Q: The target is a single-stranded DNA binding protein (Ssb-like, OB fold) from a Candidatus Heimdallarchaeota archaeon.

Target sequence: MKIENLQPEANFDELKVRVVSKDGPREVQSRDRTLYVWDVLVVDETGSTVLTLWGRDAAEEYKIGQVISIQNGWCKMFRDKKQISLGKVGKIFPADDDPNIPTKVPE

Starting nanobody, numbered sequentially: EVQLVESGGGLVQPGGSLRLSCVGSGRIDDIYSMGWYRQAPGQEPEFLARISPDGSTYYADSVKGRFTISRDLAKSTVYLQMDYLKPEDTAVYYCNAELYPGPDFAWGQGTQVTVSS

Predicted starting complex, target first:
């Protein structure tokens, strides 16, 4: 599966992507709770999307330029853009480098 | 904990209209977005519509132009207006809430909609 094939409001089994940038953590206030979220820009050969990670340190272990495998994630639509997240069951694994995956968002 | 209760289902003739309601209770501050799914017998659940915190909406192609999602934040209620109903719209309709941190979901028990002459 590739980023261009993501279906909003559906699970995806696996995406292999490269981390391009990490933005966060930012605070999200929910009533009496402060939550932390990261927006991680990822790419594959077909496009780019934002991976949302929850937690103060949630993006720390993923390095810019790293290729990762995102398994059992979720895709949603927000303001006409696809976004992905892990949900309850999703996991991220390190993956071997893949020269077909760009190192930056195609211009 | 979030609890969702749907209402407004029933029997309607083809070409008719129906308005579903879904009332949320409990830890409603955990709700990020609300949406509607349906499931016909022997089929997988089908996504229909979602309304996001900023009021933006997203619809499945199968229902665009016929169904409208809306909300009343003061009542913690989401609505699905269904127009030009067809026999293939017959299903159990479920309200759904996406929760912070997401996605985690809460579901209603469902309300039956039957479109038949």
């Amino acid at each position: 599966m590739k980023i261009e094939n993501l279906q909003p409001e559906a699970n995806f089994d696996e995406l292999k992507v490269r981390v391009v940038s990490k933005d966060g953590p930012r605070e999200v206030q929910s009533r009496d709770r402060t939550l932390y979220v990261w927006d991680v820009l990822v790419v594959d050969e077909t496009g780019s999307t934002v991976l949302t990670l929850w937690g103060r340190d949630a993006a720390e272990e993923y390095k810019i330029g790293q290729v990762i495998s995102i398994q059992n994630g979720w895709c949603k639509m927000f303001r006409d853009k696809k976004q992905i997240s892990l949900g309850k069951v999703g996991k991220i694994f390190p993956a071997d480098d893949d020269p077909n995956i760009p190192t930056k968002v195609p211009e | 904990e979030v609890q969702l209760v749907e209402s407004g289902g029933g029997l309607v003739q083809p070409g008719g209209s129906l308005r579903l309601s879904c009332v949320g209770s409990g830890r409603i501050d955990d709700i990020y977005s609300m949406g509607w799914y349906r499931q016909a017998p022997g089929q997988e659940p089908e996504f229909l519509a979602r309304i996001s915190p900023d009021g933006s909406t997203y619809y499945a192609d199968s229902v665009k132009g016929r169904f409208t999602i809306s909300r009343d934040l003061a009542k913690s209620t989401v609505y699905l207006q269904m127009d030009y109903l067809k026999p293939e719209d017959t299903a159990v309709y479920y309200c759904n809430a996406e929760l912070y941190p997401g996605p985690d979901f809460a579901w209603g028990q469902g309300t039956q909609v039957t479109v038949s002459s």

A: All structures and binding outcomes here come from computation, not measurement.

Q: In the binder's CDR3, P103 rests against target W74 and G87. What does P103Y do?

A: The variant ranks worse than the starting design, which remains the reference. It has no reliable predicted pose. The loop, as it sits here, may favor a compact proline over a bulky ring.

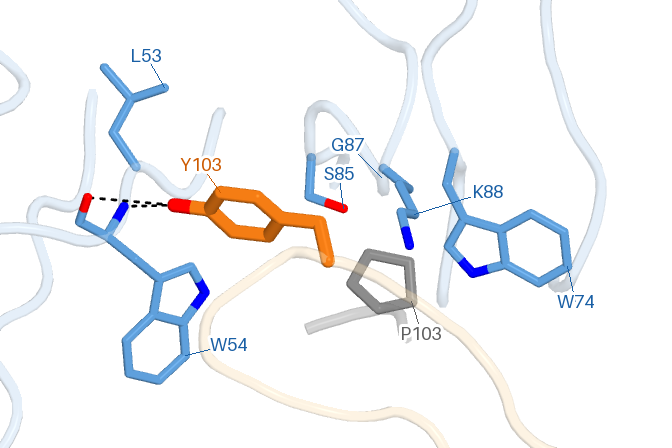
P103Y near target W54, W74 and G87, with the old side chain gray, the new one orange and target residues blue. The close-ups each come from a single predicted structure, whose polar contacts are dashed; a bond that most other predictions lack is treated as absent in the text.

Q: Y100, also in CDR3, lies against target V28, L35 and W54. What about Y100R?

A: It is predicted to bind more tightly and becomes the reference. The arginine keeps V28 and W54 but leaves L35, and binder D29 loses its salt bridge to target R31. These contacts do not explain the gain, though arginine can pair favorably with a tryptophan ring.

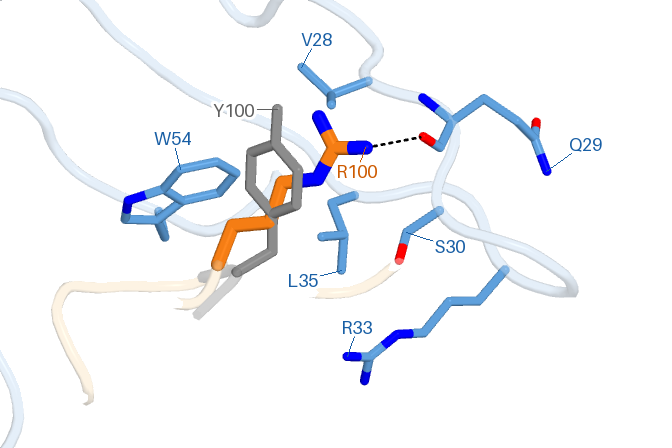
Y100R with target V28, L35 and W54.

Q: CDR3's F105 leans on target W74. How does F105S fare?

A: It ranks far worse, and no dependable pose emerges. A small, polar serine presumably cannot replace the phenyl ring's hydrophobic contact with the tryptophan.

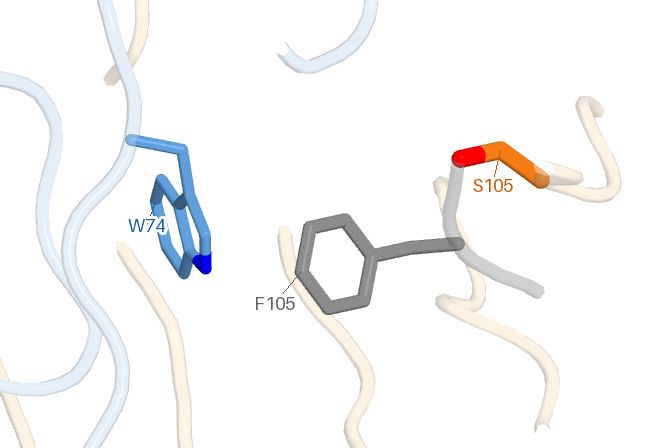
F105S beside target W74.

Q: In CDR2, R50 forms a salt bridge with target E9, and Y58 contacts P8, E9 and M77. CDR3's P101 meets target L35 and W54. What happens with R50P, Y58S and P101L together?

A: A far weaker binder is expected, with its placement uncertain. Removing both the charge and the ring around E9 is a plausible cause, and proline may distort the binder's strand, but the effects cannot be separated.

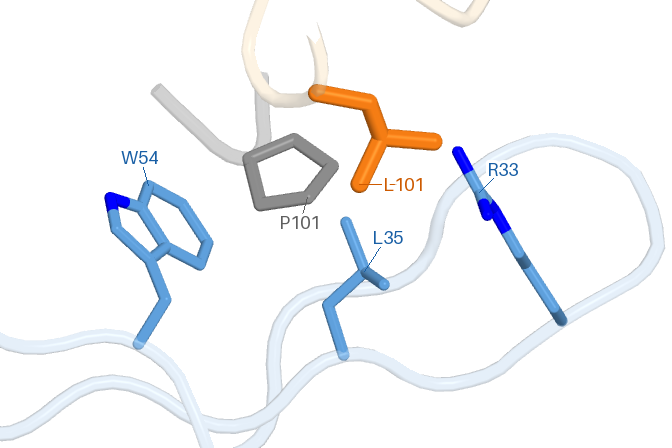
P101L near target R33, L35 and W54, with the variant overlaid on the reference pose.

Q: CDR1's G26 grazes target R31. In CDR2, D54 contacts target F78 and pairs with R79, while S56 brushes both. What of G26R, D54T and S56A?

A: The combination underperforms badly in silico and yields no trustworthy pose. D54T removes the charge that pairs with R79, and G26R puts a positive charge near R31. Either could contribute.

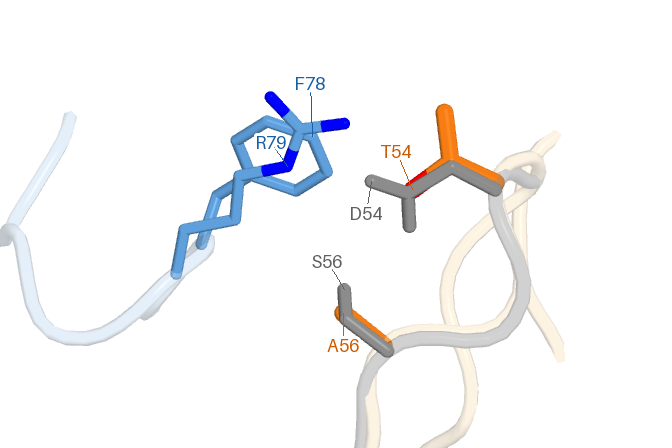
D54T and S56A near target F78 and R79, with the variant overlaid on the reference pose.

Q: Y32 in CDR1 makes only glancing contact with target K76 and F78. And Y32M?

A: This variant ranks better and is the new reference. The methionine reaches target W54, so a flexible hydrophobic chain may fit here better than a rigid ring. Binder G26 also gains a backbone hydrogen bond to target R31, while binder P101 loses touch with L35.

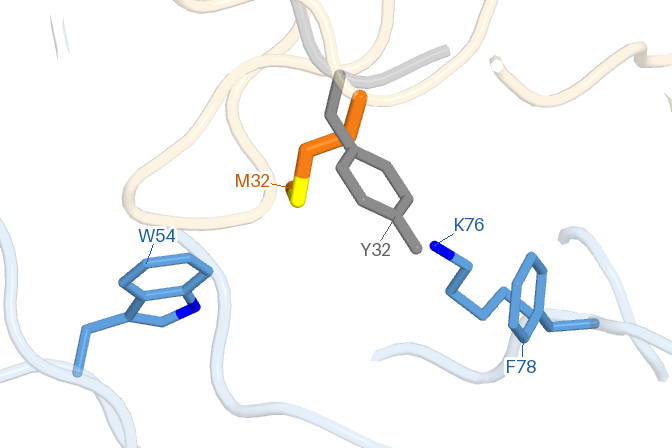
Y32M among target W54, K76 and F78.

Q: With M32 and R100 in place, binder P103 still sits against target W74 and G87. What does P103Y do now?

A: It is predicted to bind more weakly. The tyrosine keeps those contacts and adds L86, and binder P101 regains L35. However, CDR1 loses the hydrogen bonds from G26 to target R31 and from D30 to target S30. Accommodating the ring may cost contacts elsewhere.

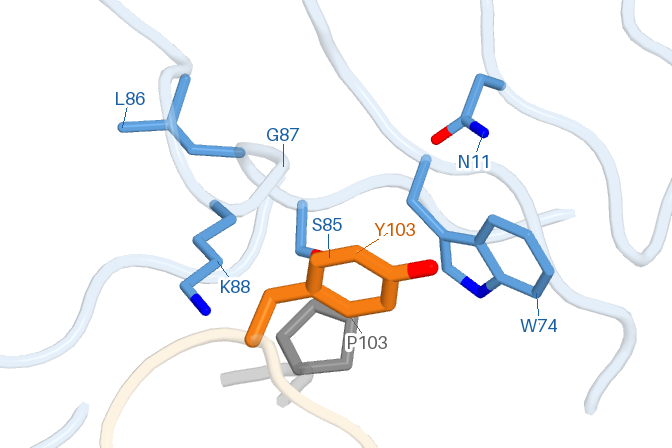
P103Y with target W74, L86 and G87.

Q: CDR1's I28 skims target R31, CDR3's E98 forms a salt bridge with target K76, and P103 is as before. How do I28L, E98R and P103Y fare together?

A: They rank far worse, with no credible pose. E98R turns an attraction to K76 into a likely repulsion, although its share of the loss is not isolated.

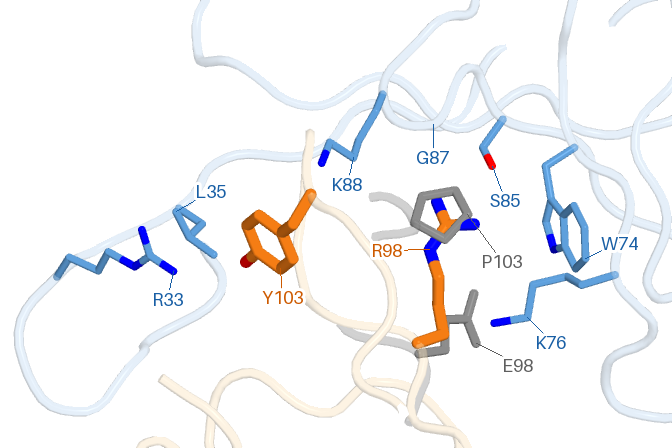
P103Y and E98R near target W74, K76 and G87, with the variant overlaid on the reference pose.

Q: Binder Y58 covers target P8, E9 and M77, G102 lightly touches W54 and S85 to G87, and P103 meets W74 and G87. What about Y58F, G102Y and P103F?

A: The variant underperforms the reference in silico. F58 keeps the same partners and F103 adds L86, but Y102 finds no lasting contact. The same CDR1 hydrogen bonds vanish as with P103Y, and binder R100 leaves target V28. Adjacent rings may be awkward for this loop.

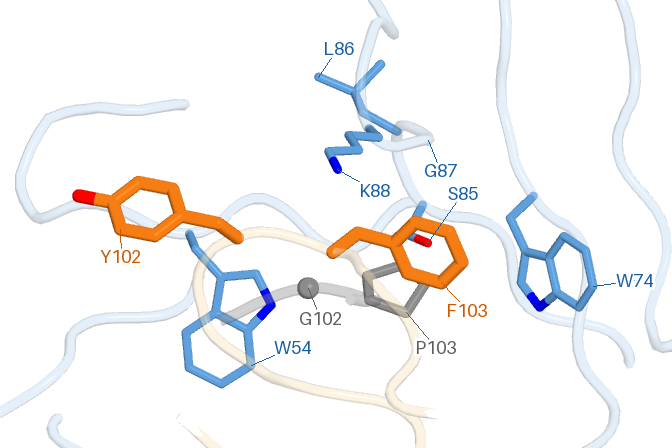
P103F and G102Y near target W54, W74, L86 and G87.

Q: CDR1's D29 lies against target R31 and hydrogen-bonds to its backbone. Binder D54 and S56 still face F78 and R79. What comes of D29N, D54I and S56W?

A: Predicted binding is much weaker. N29 stays against R31 without the hydrogen bond, I54 only grazes R79, and binder S52 leaves F78. W56 spreads over target F78, R79 and D80, and binder G102 gains a backbone hydrogen bond to W54. Those additions apparently cannot offset the losses, which include the R79 salt bridge.

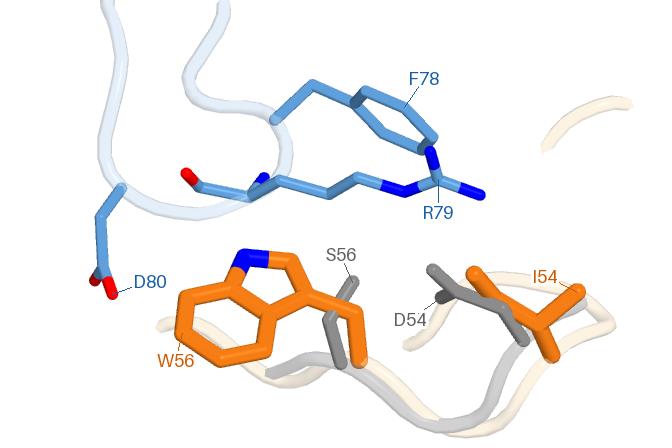
S56W and D54I beside target F78, R79 and D80.

Q: Binder D29 holds target R31, G102 brushes the region around W54 and S85, and P103 rests on W74 and G87. What do D29G, G102S and P103Y do?

A: The variant ranks far better and becomes the reference. The pose shifts: Y103 now nestles against target W54, S85, L86 and G87, hydrogen-bonds to the backbone of W54, and pairs backbone to backbone with K88. G29 makes a backbone hydrogen bond to target S30, while S102 just grazes K88.

Binder I28 settles against R31, and R50 and E98 against W74. CDR1 gives up its hydrogen bonds from G26 and D30, plus a salt bridge between R27 and target D32. Since P103Y alone ranks worse, its companions probably let the ring seat differently, but no single substitution can take the credit.

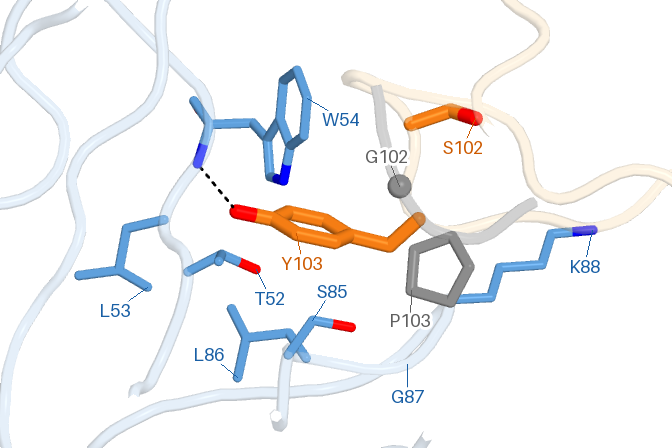
P103Y and G102S with target W54, S85, L86, G87 and K88.

Q: Binder R50 now touches target W74 as well as pairing with E9. What does R50Y do?

A: It is expected to be a much weaker binder, and its pose is unresolved. Tyrosine offers bulk but no positive charge, which suggests that the E9 salt bridge matters.

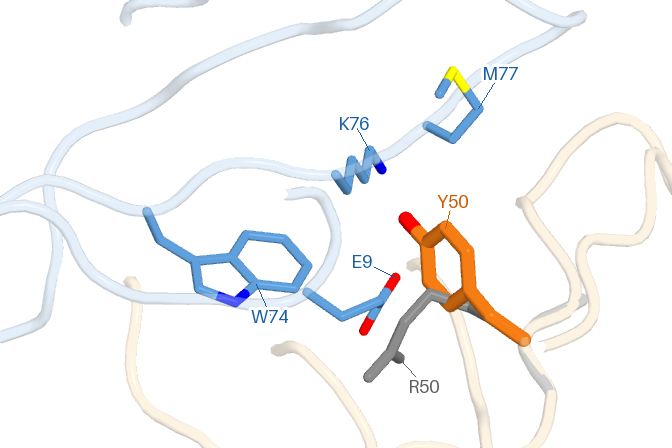
R50Y near target E9 and W74, with the variant overlaid on the reference pose.

Q: Binder R100 lies against target W54 and hydrogen-bonds to S85. How about R100P?

A: The ranking falls sharply, and no reliable pose is found. Proline lacks arginine's reach and hydrogen-bond donors, and it may also bend CDR3 unfavorably.

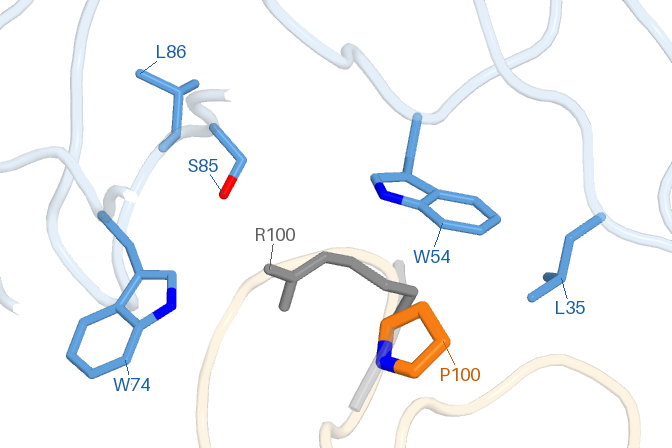
R100P near target W54 and S85.

Q: In CDR1, I28 contacts target R31, D30 forms a salt bridge with target R33, and S33 grazes K76. What happens with I28L, D30N and S33R?

A: The variant ranks far worse and cannot be placed with confidence. D30N removes a charge pair, and S33R brings a positive charge toward K76. Both are plausible causes, and I28L cannot be excluded.

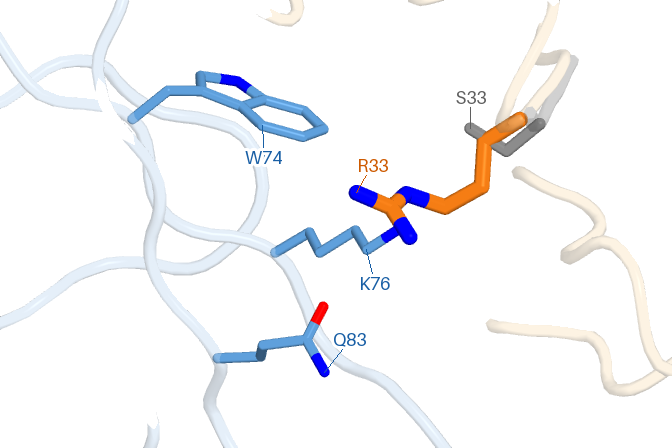
S33R near target W74, K76 and Q83, with the variant overlaid on the reference pose.

Q: Binder S102 has only a faint contact with target K88. What does S102A change?

A: Binding is predicted to be far weaker. The alanine has no stable target contact. Binder R100 and P101 gain L35, and P101 also gains W54, but I28 leaves target R31, and R50 and E98 leave W74. This partly undoes the earlier rearrangement, so the serine's hydroxyl may help shape the loop.

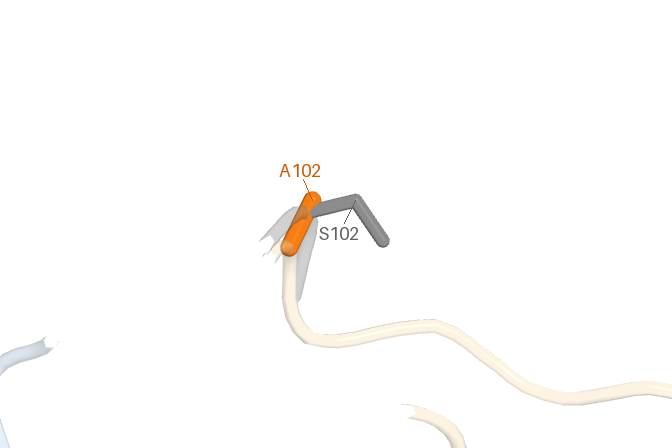
Close-up of S102A, with no target residue near enough to be drawn.

Q: Back at binder R100, with its contact to target W54 and hydrogen bond to S85, what does R100W do?

A: It underperforms by a wide margin in silico. The tryptophan touches target R33 and W54 but loses the S85 bond, and binder R50 and E98 again leave W74. As arginine also outranks tyrosine and proline here, a long, flexible, polar side chain seems the best fit among those tried.

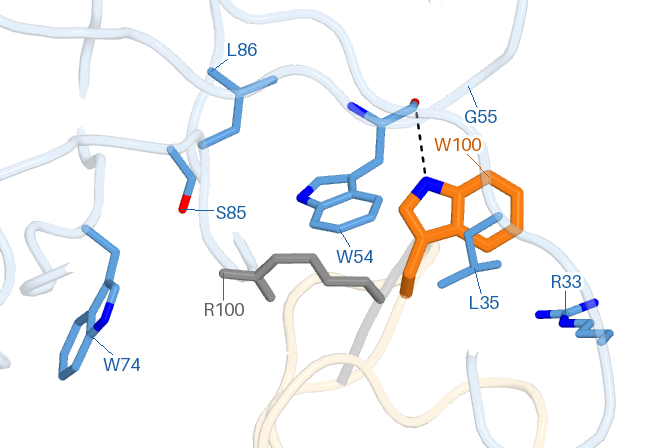
R100W with target R33, W54 and S85.

Q: Which design is best overall?

A: The one carrying D29G, Y32M, Y100R, G102S and P103Y. It ranks far better than the start and has a confidently predicted interface.

Its sequence: EVQLVESGGGLVQPGGSLRLSCVGSGRIGDIMSMGWYRQAPGQEPEFLARISPDGSTYYADSVKGRFTISRDLAKSTVYLQMDYLKPEDTAVYYCNAELRPSYDFAWGQGTQVTVSS

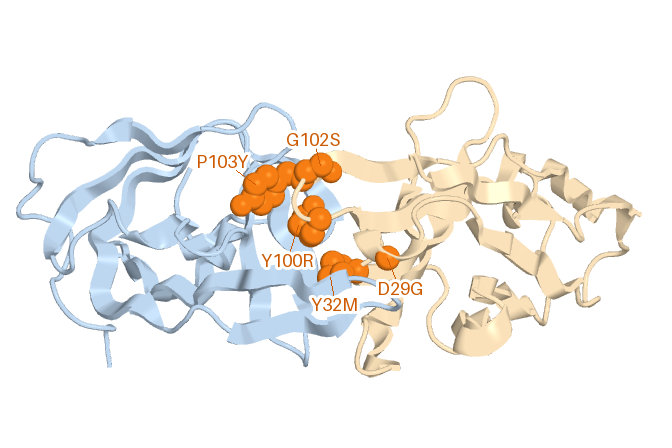
The final complex, with the target pale blue, the binder pale orange and the changed side chains as orange spheres.

Q: What does this target want from a binder?

A: The predictions favor covering target W54 and W74. Around W54, that means a flexible hydrophobic methionine at binder position 32, an arginine at 100 that also bonds to S85, and a tyrosine at 103 that engages the target's backbone. That tyrosine is favored only in the design that also has G29 and S102. W74 is best met by keeping the ring of F105.

They also favor complementary charges: binder R50 with target E9, D54 with R79, E98 with K76, D30 with R33, and D104 with K88. Binder Y58 adds a ring against target P8, E9 and M77. Support for D30, D54, Y58 and E98 comes from combined substitutions, and D104 is untested.

The changes to avoid are removing or reversing those charges, putting rings or proline at 100, and shrinking F105. Trimming S102 to alanine is also strongly disfavored, so even a residue that hardly meets the target may be needed to position those that do.